The target is tubulin-specific chaperone A from Aculeata.

Target sequence: MLTQIININVVIVHFVFETGVVKRLAKEKVTYEKEAAQQREKVQKLKEQDKDGYDIKKQEEVLQESLMMVPDCERRLVKAFEELKNILETEQDLKEVEDYIEAQKVLQEAEAQLPKEGEMLQMC

Starting minibinder sequence: PFPVLLVTFVAALVEVIRLARRRAREDLAELGPRGPRPRRRVVRAILGDLRPTLRYIPRAFRRRLAALAQ

Modelled complex:
């Protein structure tokens, strides 16, 4: 009885944690994509205004950093998505728990942020 | 019944810390020999992942304590 109560709570904490991770990564990916698009427009305007080449190179470095965050977020999101999905498939006895239902909803919403076709195939 | 709830609360906190440390270790292993900025971002992300779960645990504990206090 006591050991079972502790184990159930540890499992719930596990998928609540992973749900938060999935939700955060999906949101961060969208944010990085928007920041990269905005930075690309900024760099293009500086080139059209014939600004100093040093300033343009500096802004291009910032853009490159933003662009690198997107695939990094995607890789981490895939990992967290699969882990959460596996936990929910294993723990179907808990499907009446409110936190379980929230996790399923978050997985569904996060699926749109997973890598597109071709990108998943290059995981190795 | 009160010691059981305390042990459950401590076990939940330990599990959250273990999960965060494992994820941090995995994320840092994927970073190249770049500057400290990627490590700061990893640390910030771990703290952001902890915050929602740390808010959950006290609420769940209070809910169970109220049920026992009948």
């Amino acid at each position: 009885m006591l050991t079972q109560i502790i184990n159930i709570n540890v499992v719930i904490v596990h998928f609540v944690f992973e749900t938060g991770v999935v939700k955060r990564l999906a949101k961060e990916k969208v944010t990085y994509e928007k920041e990269a698009a905005q930075q690309r427009e900024k760099v293009q305007k500086l080139k059209e205004q014939d600004k100093d080449g040093y300033d343009i190179k500096k802004q291009e470095e910032v853009l490159q950093e933003s662009l690198m965050m997107v695939p990094d977020c995607e890789r981490r999101l895939v990992k967290a998505f699969e882990e959460l999905k596996n936990i929910l498939e294993t723990e179907q006895d808990l499907k009446e728990v409110e936190d379980y239902i929230e996790a399923q909803k978050v997985l569904q919403e996060a699926e749109a942020q997973l890598p597109k076709e071709g990108e998943m195939l290059q995981m190795c | 019944p009160f010691p059981v709830l305390l042990v459950t609360f401590v076990a939940a906190l330990v599990e959250v810390i273990r999960l965060a440390r494992r994820r941090a270790r995995e994320d840092l292993a994927e970073l190249g020999p770049r500057g400290p900025r990627p490590r700061r971002r990893v640390v910030r992300a771990i703290l952001g992942d902890l915050r929602p779960t740390l808010r959950y645990i006290p609420r769940a504990f209070r809910r169970r304590l109220a049920a026992l206090a009948q």

Every structure and effect described here is a computational prediction, and binding was never measured.

The variant p.Leu19Ala + p.Ala45Gly is predicted to boost binding. In the binder's first helix, Leu19 lies against target His14 and Phe17, whereas alanine reaches only Phe17. In the second helix, Gly45 replaces a side-chain contact with target Arg24 with a backbone hydrogen bond. Smaller residues may let the helices settle closer, since binder Ala12 and Val16 now meet target Val13. Both changes enter the parent sequence.

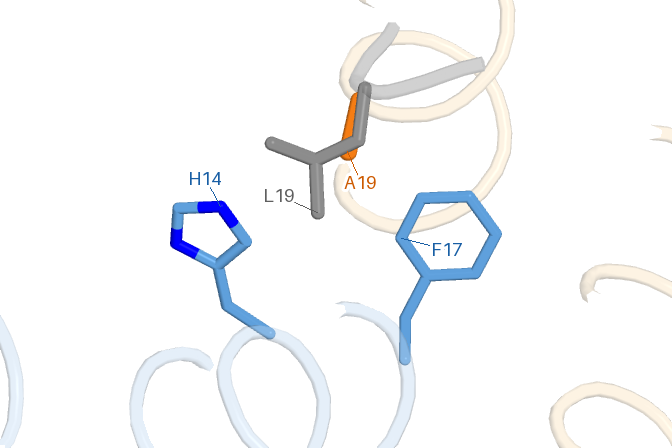
The change p.Leu19Ala beside target His14 and Phe17, with the old side chain gray, the new one orange and target residues blue. Only one of the repeated predictions is pictured each time, with dashes for its possible hydrogen bonds; a bond that most other predictions lack is treated as absent in the text.

With p.Glu26Asp + p.Arg37Ala, predicted affinity is essentially unchanged. The shorter Asp26 gives up a salt bridge to target Lys79 but also escapes the like charge of target Glu83. Ala37, in the second helix, loses a bridge to target Glu65. Neither bridge appears essential, and the parent sequence stays.

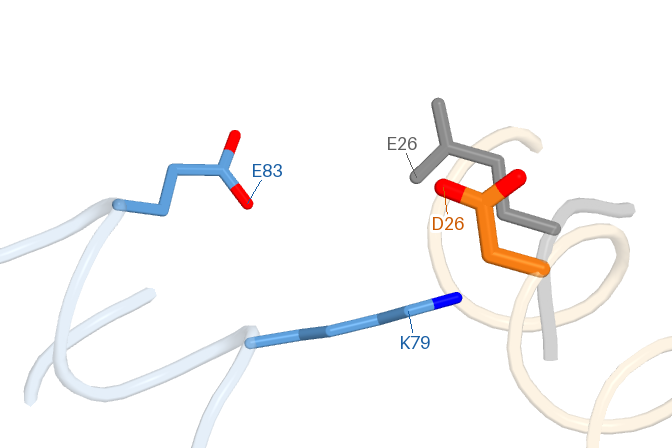
The change p.Glu26Asp near target Lys79 and Glu83.

The modelled interaction gets weaker with p.Arg23Gln + p.Ile46Val, which is discarded. Binder Arg23 pairs with target Glu18 and Glu83 and rests against target Val21 and Ala80; glutamine only grazes the surface. Binder position 46 makes little contact either way. The likelier cost is therefore losing the arginine's contacts with nothing to replace them.

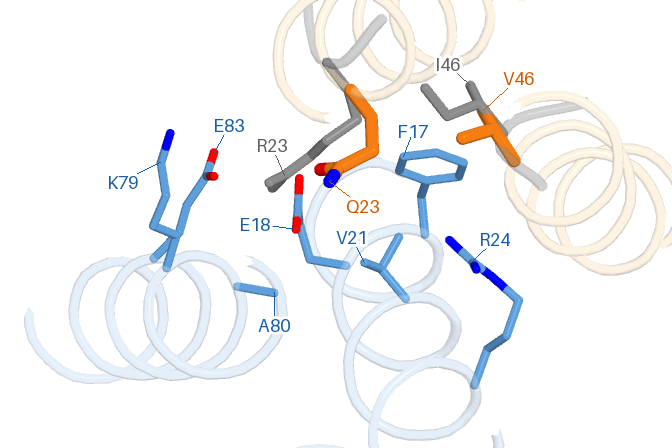
The changes p.Arg23Gln + p.Ile46Val, with target residues including Glu18, Val21, Arg24 and Glu83.

Combining p.Glu26Tyr + p.Arg37Glu leaves the modelled interaction much as it was. Tyr26 trades the salt bridge for contact with target Arg76 and Lys79, whose long side chains can support a ring. Glu37 loses the link to target Glu65. Both binder positions again look tolerant, and neither change is kept.

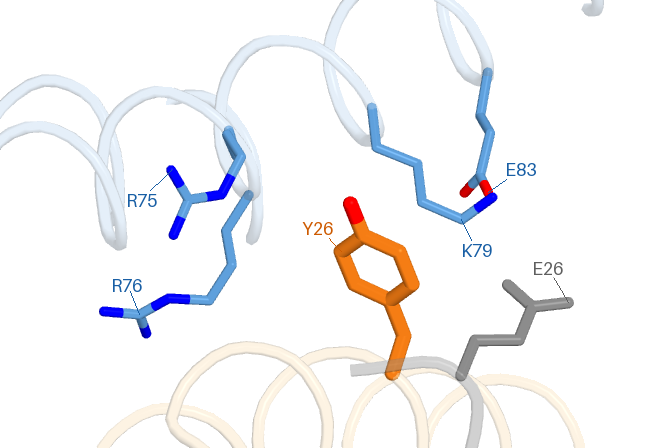
The change p.Glu26Tyr among target Arg75, Arg76, Lys79 and Glu83.

Predicted affinity is lower for p.Glu15Gly + p.Ile57Lys, so the parent sequence stands. Binder Glu15 touches target Val10 and binder Ile57 touches target Val13, and both contacts disappear. Glycine offers no side chain and tends to loosen a helix, while lysine is a poor partner for valine. Either could account for the decline.

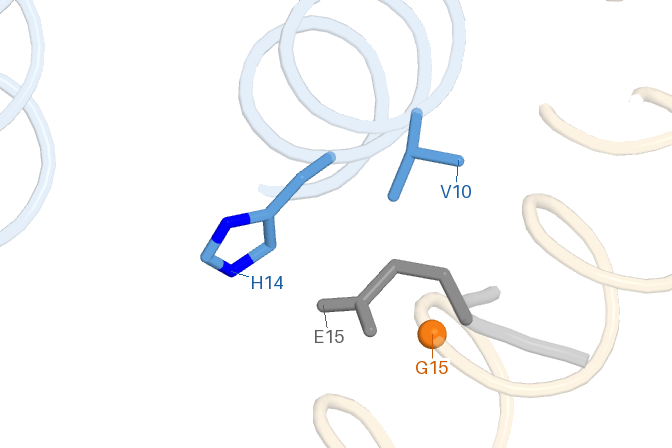
The change p.Glu15Gly near target Val10 and His14.

The pair p.Ala12Leu + p.Leu50Phe is predicted to diminish binding sharply and is dropped. In the parent sequence, binder Ala12 sits against target Val13 and binder Leu50 against target Phe17. The variant cannot be placed reliably on the target, so its contacts are unknown. Crowding by one or both larger side chains is plausible.

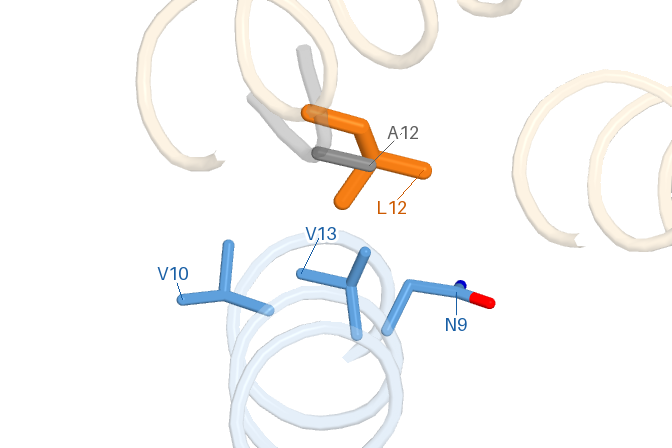
The change p.Ala12Leu beside target Asn9, Val10 and Val13.

For p.Val16Ser + p.Tyr56Trp, the modelled interaction gets stronger. Binder Ser16 largely withdraws from target Val13. On the second helix, Trp56 preserves the tyrosine's hydrogen bond to target Asp99 and its contact with target Val16, while extending over target Asn9, Ile12 and Val13. The broad indole ring seems suited to this mostly nonpolar patch, although the serine may also contribute. Both changes are carried forward.

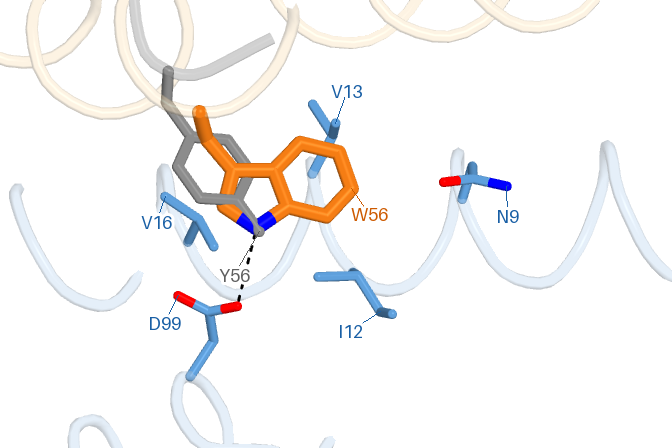
The change p.Tyr56Trp with target Asn9, Ile12, Val13, Val16 and Asp99.

Predicted affinity is higher with p.Gly35Arg + p.Pro38Ala. Gly35, in the binder's loop, has no lasting contact, but arginine lies along target Met68 and forms a salt bridge to target Asp72, a partner that binder Arg34 relinquishes. Binder position 38 only skims target Glu65 and Met69 before and after. Arginine's hydrocarbon stem and positive tip probably suit this mixed surface, and alanine may steady the second helix. This becomes the parent sequence.

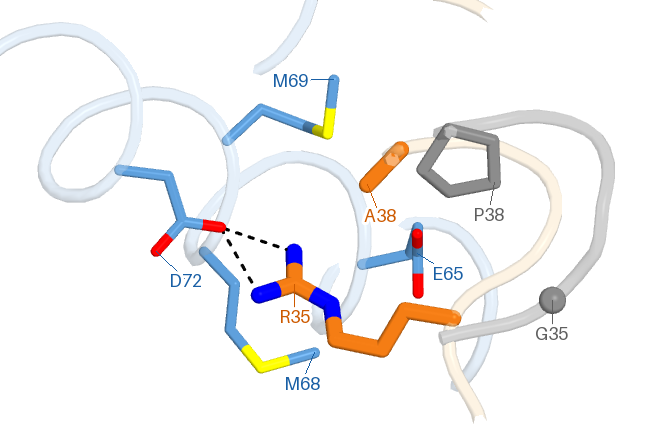
The changes p.Gly35Arg + p.Pro38Ala near target Glu65, Met68, Met69 and Asp72.

The triple change p.Val4Glu + p.Arg23Leu + p.Arg41Leu is predicted to boost binding and is adopted. Binder position 4 keeps its contact with target Leu2. Leu41 loses a salt bridge to target Glu35 and most of its contact with target Tyr32 and Met69. Leu23 abandons the bridges to target Glu18 and Glu83, but nestles against target Phe17 and Val21 and removes a positive charge near target Lys79. Unlike glutamine, leucine may repay the lost bridges with hydrophobic contact, though its share of the gain is not isolated.

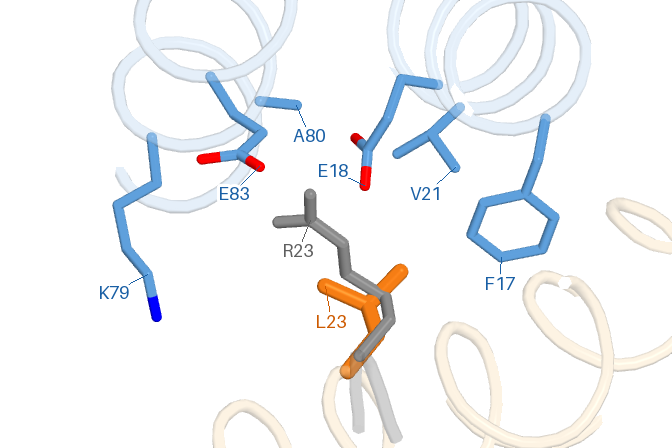
The change p.Arg23Leu, with target residues including Phe17, Glu18, Val21, Lys79 and Glu83.

With p.Asp27Lys + p.Arg34Ile, the modelled interaction gets much weaker. Binder Asp27 normally rests against target Arg76. Here the binder shifts, and Lys27 instead meets target Phe17 and Val21 and pairs with Glu18 and Glu83. Loop residue Ile34 merely brushes target Arg76, while binder Glu4, Val7 and Thr8 lose their original partners. The new salt bridges apparently fail to compensate for the displacement, and the variant is rejected.

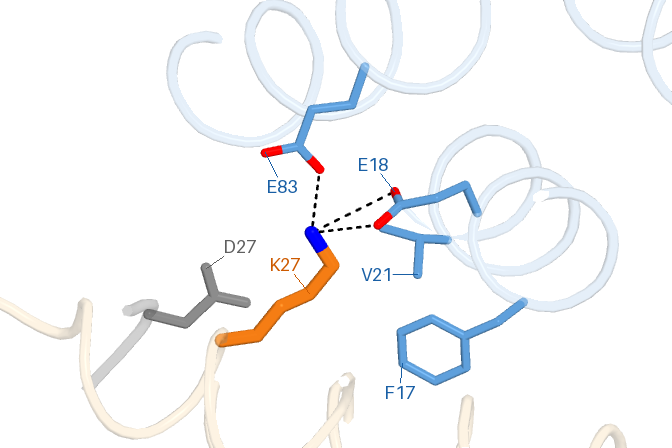
The change p.Asp27Lys near target Phe17, Glu18, Val21 and Glu83, with the old binder laid onto the new pose.

Predicted affinity is far lower for p.Leu6Tyr + p.Asp27Lys, which is also set aside. Binder position 6 has no persistent target contact with either residue. Lys27 remains against target Arg76 and comes close to target Arg24, suggesting that repulsion among positive charges is responsible.

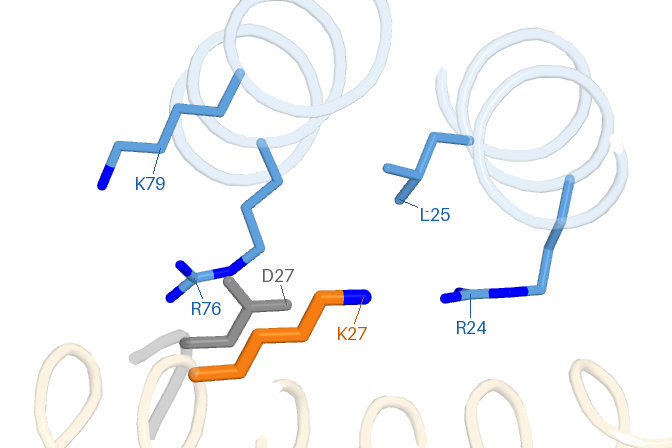
The change p.Asp27Lys among target Arg24, Leu25, Arg76 and Lys79.

The variant p.Asp27Lys + p.Pro52Asp is predicted to diminish binding greatly, and no dependable arrangement of the complex emerges. Binder Pro52 lightly touches target Val16 and Gly20, an unpromising setting for a charge. Still, Lys27 has now accompanied a large loss with three different partners, making it the main suspect. The parent sequence is retained.

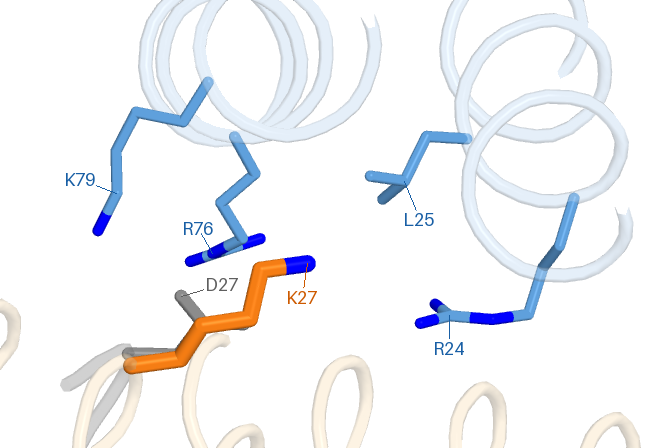
The change p.Asp27Lys near target Arg24, Leu25, Arg76 and Lys79, with the variant laid onto the earlier design's pose.

Introducing p.Ser16Phe + p.Asp27Asn makes the modelled interaction weaker, and neither change is kept. Asn27 maintains contact with target Arg76 but lacks the complementary charge. Binder Phe16 reaches target Phe17, which serine hardly meets, while binder Trp56 loses target Asn9. The added bulk may disturb the neighbouring fit, but the two effects cannot be separated.

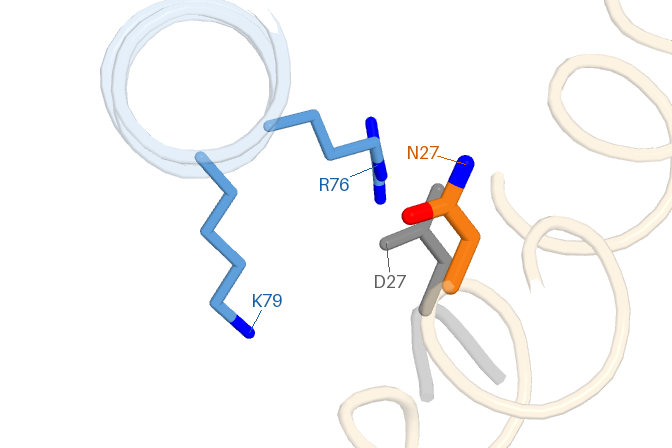
The change p.Asp27Asn beside target Arg76 and Lys79.

For p.Ala12Phe + p.Arg35Tyr, predicted affinity is much lower. Tyr35 still touches target Met68 and Glu65 but cannot form the arginine's salt bridges to target Glu65 and Asp72. Phe12 spreads from target Val13 onto Asn9, as binder Thr8 and Trp56 lose Asn9 and binder Val7 loses target Ile6. Crowding at position 12 would fit the earlier leucine result, and the missing loop charge may add to the cost. The variant is discarded.

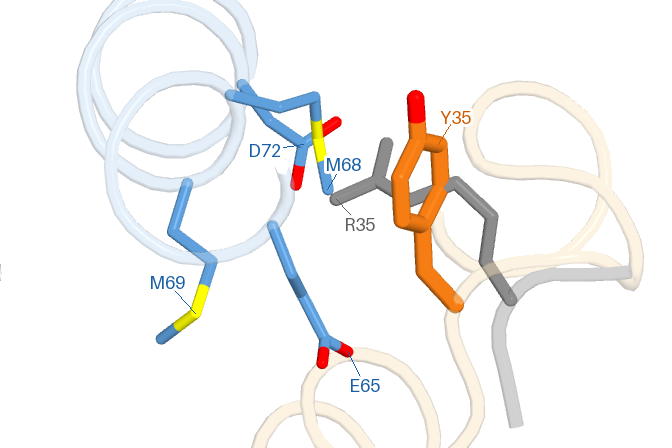
The change p.Arg35Tyr with target Glu65, Met68, Met69 and Asp72.

The pair p.Ala19Leu + p.Asp27Glu has little effect on predicted affinity. The restored Leu19 covers target Val13 and His14 as well as Phe17, and Glu27 forms a salt bridge with target Arg76. However, binder Val7, Thr8 and Ala12 lose their former contacts, possibly cancelling those gains. Alanine at position 19 thus seems optional, though the parent sequence keeps it.

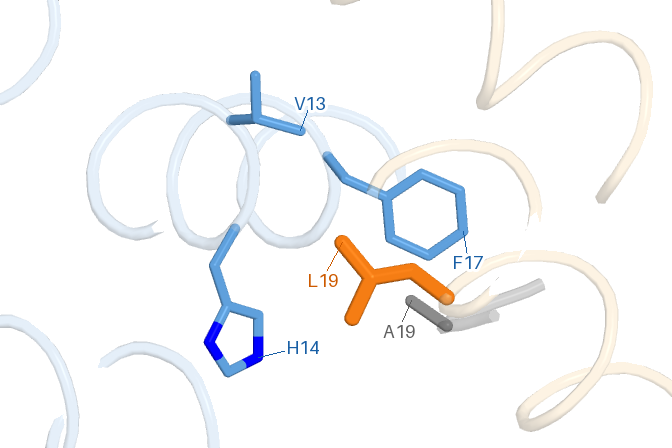
The change p.Ala19Leu beside target Val13, His14 and Phe17.

The modelled interaction holds roughly steady with p.Glu15Ala + p.Asp27Tyr, and the parent sequence is unchanged. Binder Ala15 loses target Val13 but retains Val10, which glycine did not. Tyr27 leans on target Arg76, as aspartate does. Position 27 therefore appears able to manage without a negative charge, so charge loss alone is a doubtful explanation for the asparagine result.

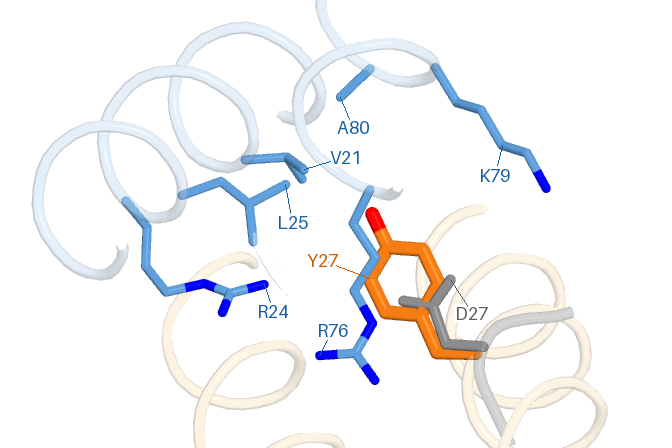
The change p.Asp27Tyr, with target residues including Arg24, Arg76 and Lys79.

Together, p.Val42Glu + p.Arg59Asn are predicted to diminish binding markedly and are not retained. Binder Val42 is only just in reach of target Arg76. Glutamate gains a salt bridge to target Arg24 and contact with Met69, but lies near the like-charged target Glu28. Asn59 forfeits the arginine's bridge to target Asp99. Either the repulsion or the lost bridge could outweigh the new pairing.

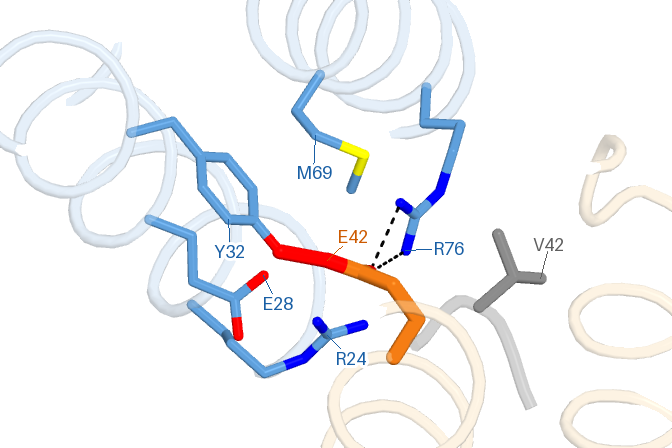
The change p.Val42Glu among target Arg24, Glu28, Tyr32, Met69 and Arg76.

The best design overall carries p.Val4Glu + p.Val16Ser + p.Leu19Ala + p.Arg23Leu + p.Gly35Arg + p.Pro38Ala + p.Arg41Leu + p.Ala45Gly + p.Tyr56Trp. Its predicted affinity is far higher than that of the starting design, and its interface is modelled with confidence.

Final sequence: PFPELLVTFVAALVESIRAARRLAREDLAELGPRRPRARRLVVRGILGDLRPTLRWIPRAFRRRLAALAQ

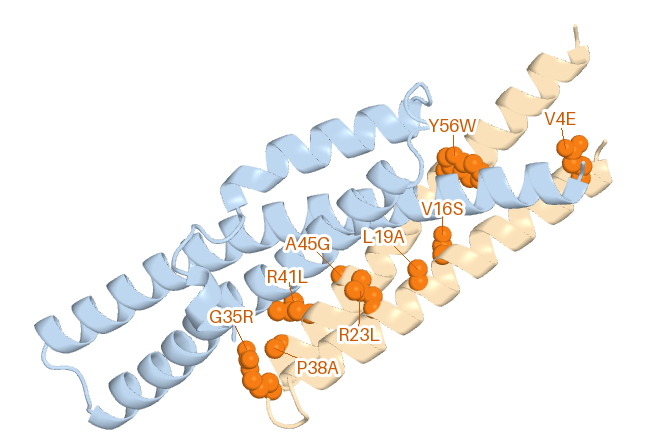
The whole final complex, with the target pale blue, the binder pale orange and side chains that differ from the start as orange spheres.

The predictions favor a close, largely hydrophobic fit around target Val13, Phe17 and Val21, though changes were always tested in groups and individual roles are inferred. On the binder, this means leucine at 23 and 50, small residues at 12, 16 and 45, a side chain at 15 that reaches target Val10, and tryptophan at 56 to cover the nonpolar patch while hydrogen bonding to target Asp99.

Around this core, the favored design places complementary charges: binder Arg35 with target Glu65 and Asp72, binder Arg59 with target Asp99, and binder Glu30 and the untested Asp49 with target Arg75 and Arg24, respectively. Binder positions 19, 26 and 37 look flexible, and 27 accepts aspartate, glutamate or tyrosine. The predictions argue most consistently against lysine at 27 and bulk at 12, and more tentatively against phenylalanine at 16 or 50, glycine at 15, lysine at 57 and glutamate at 42.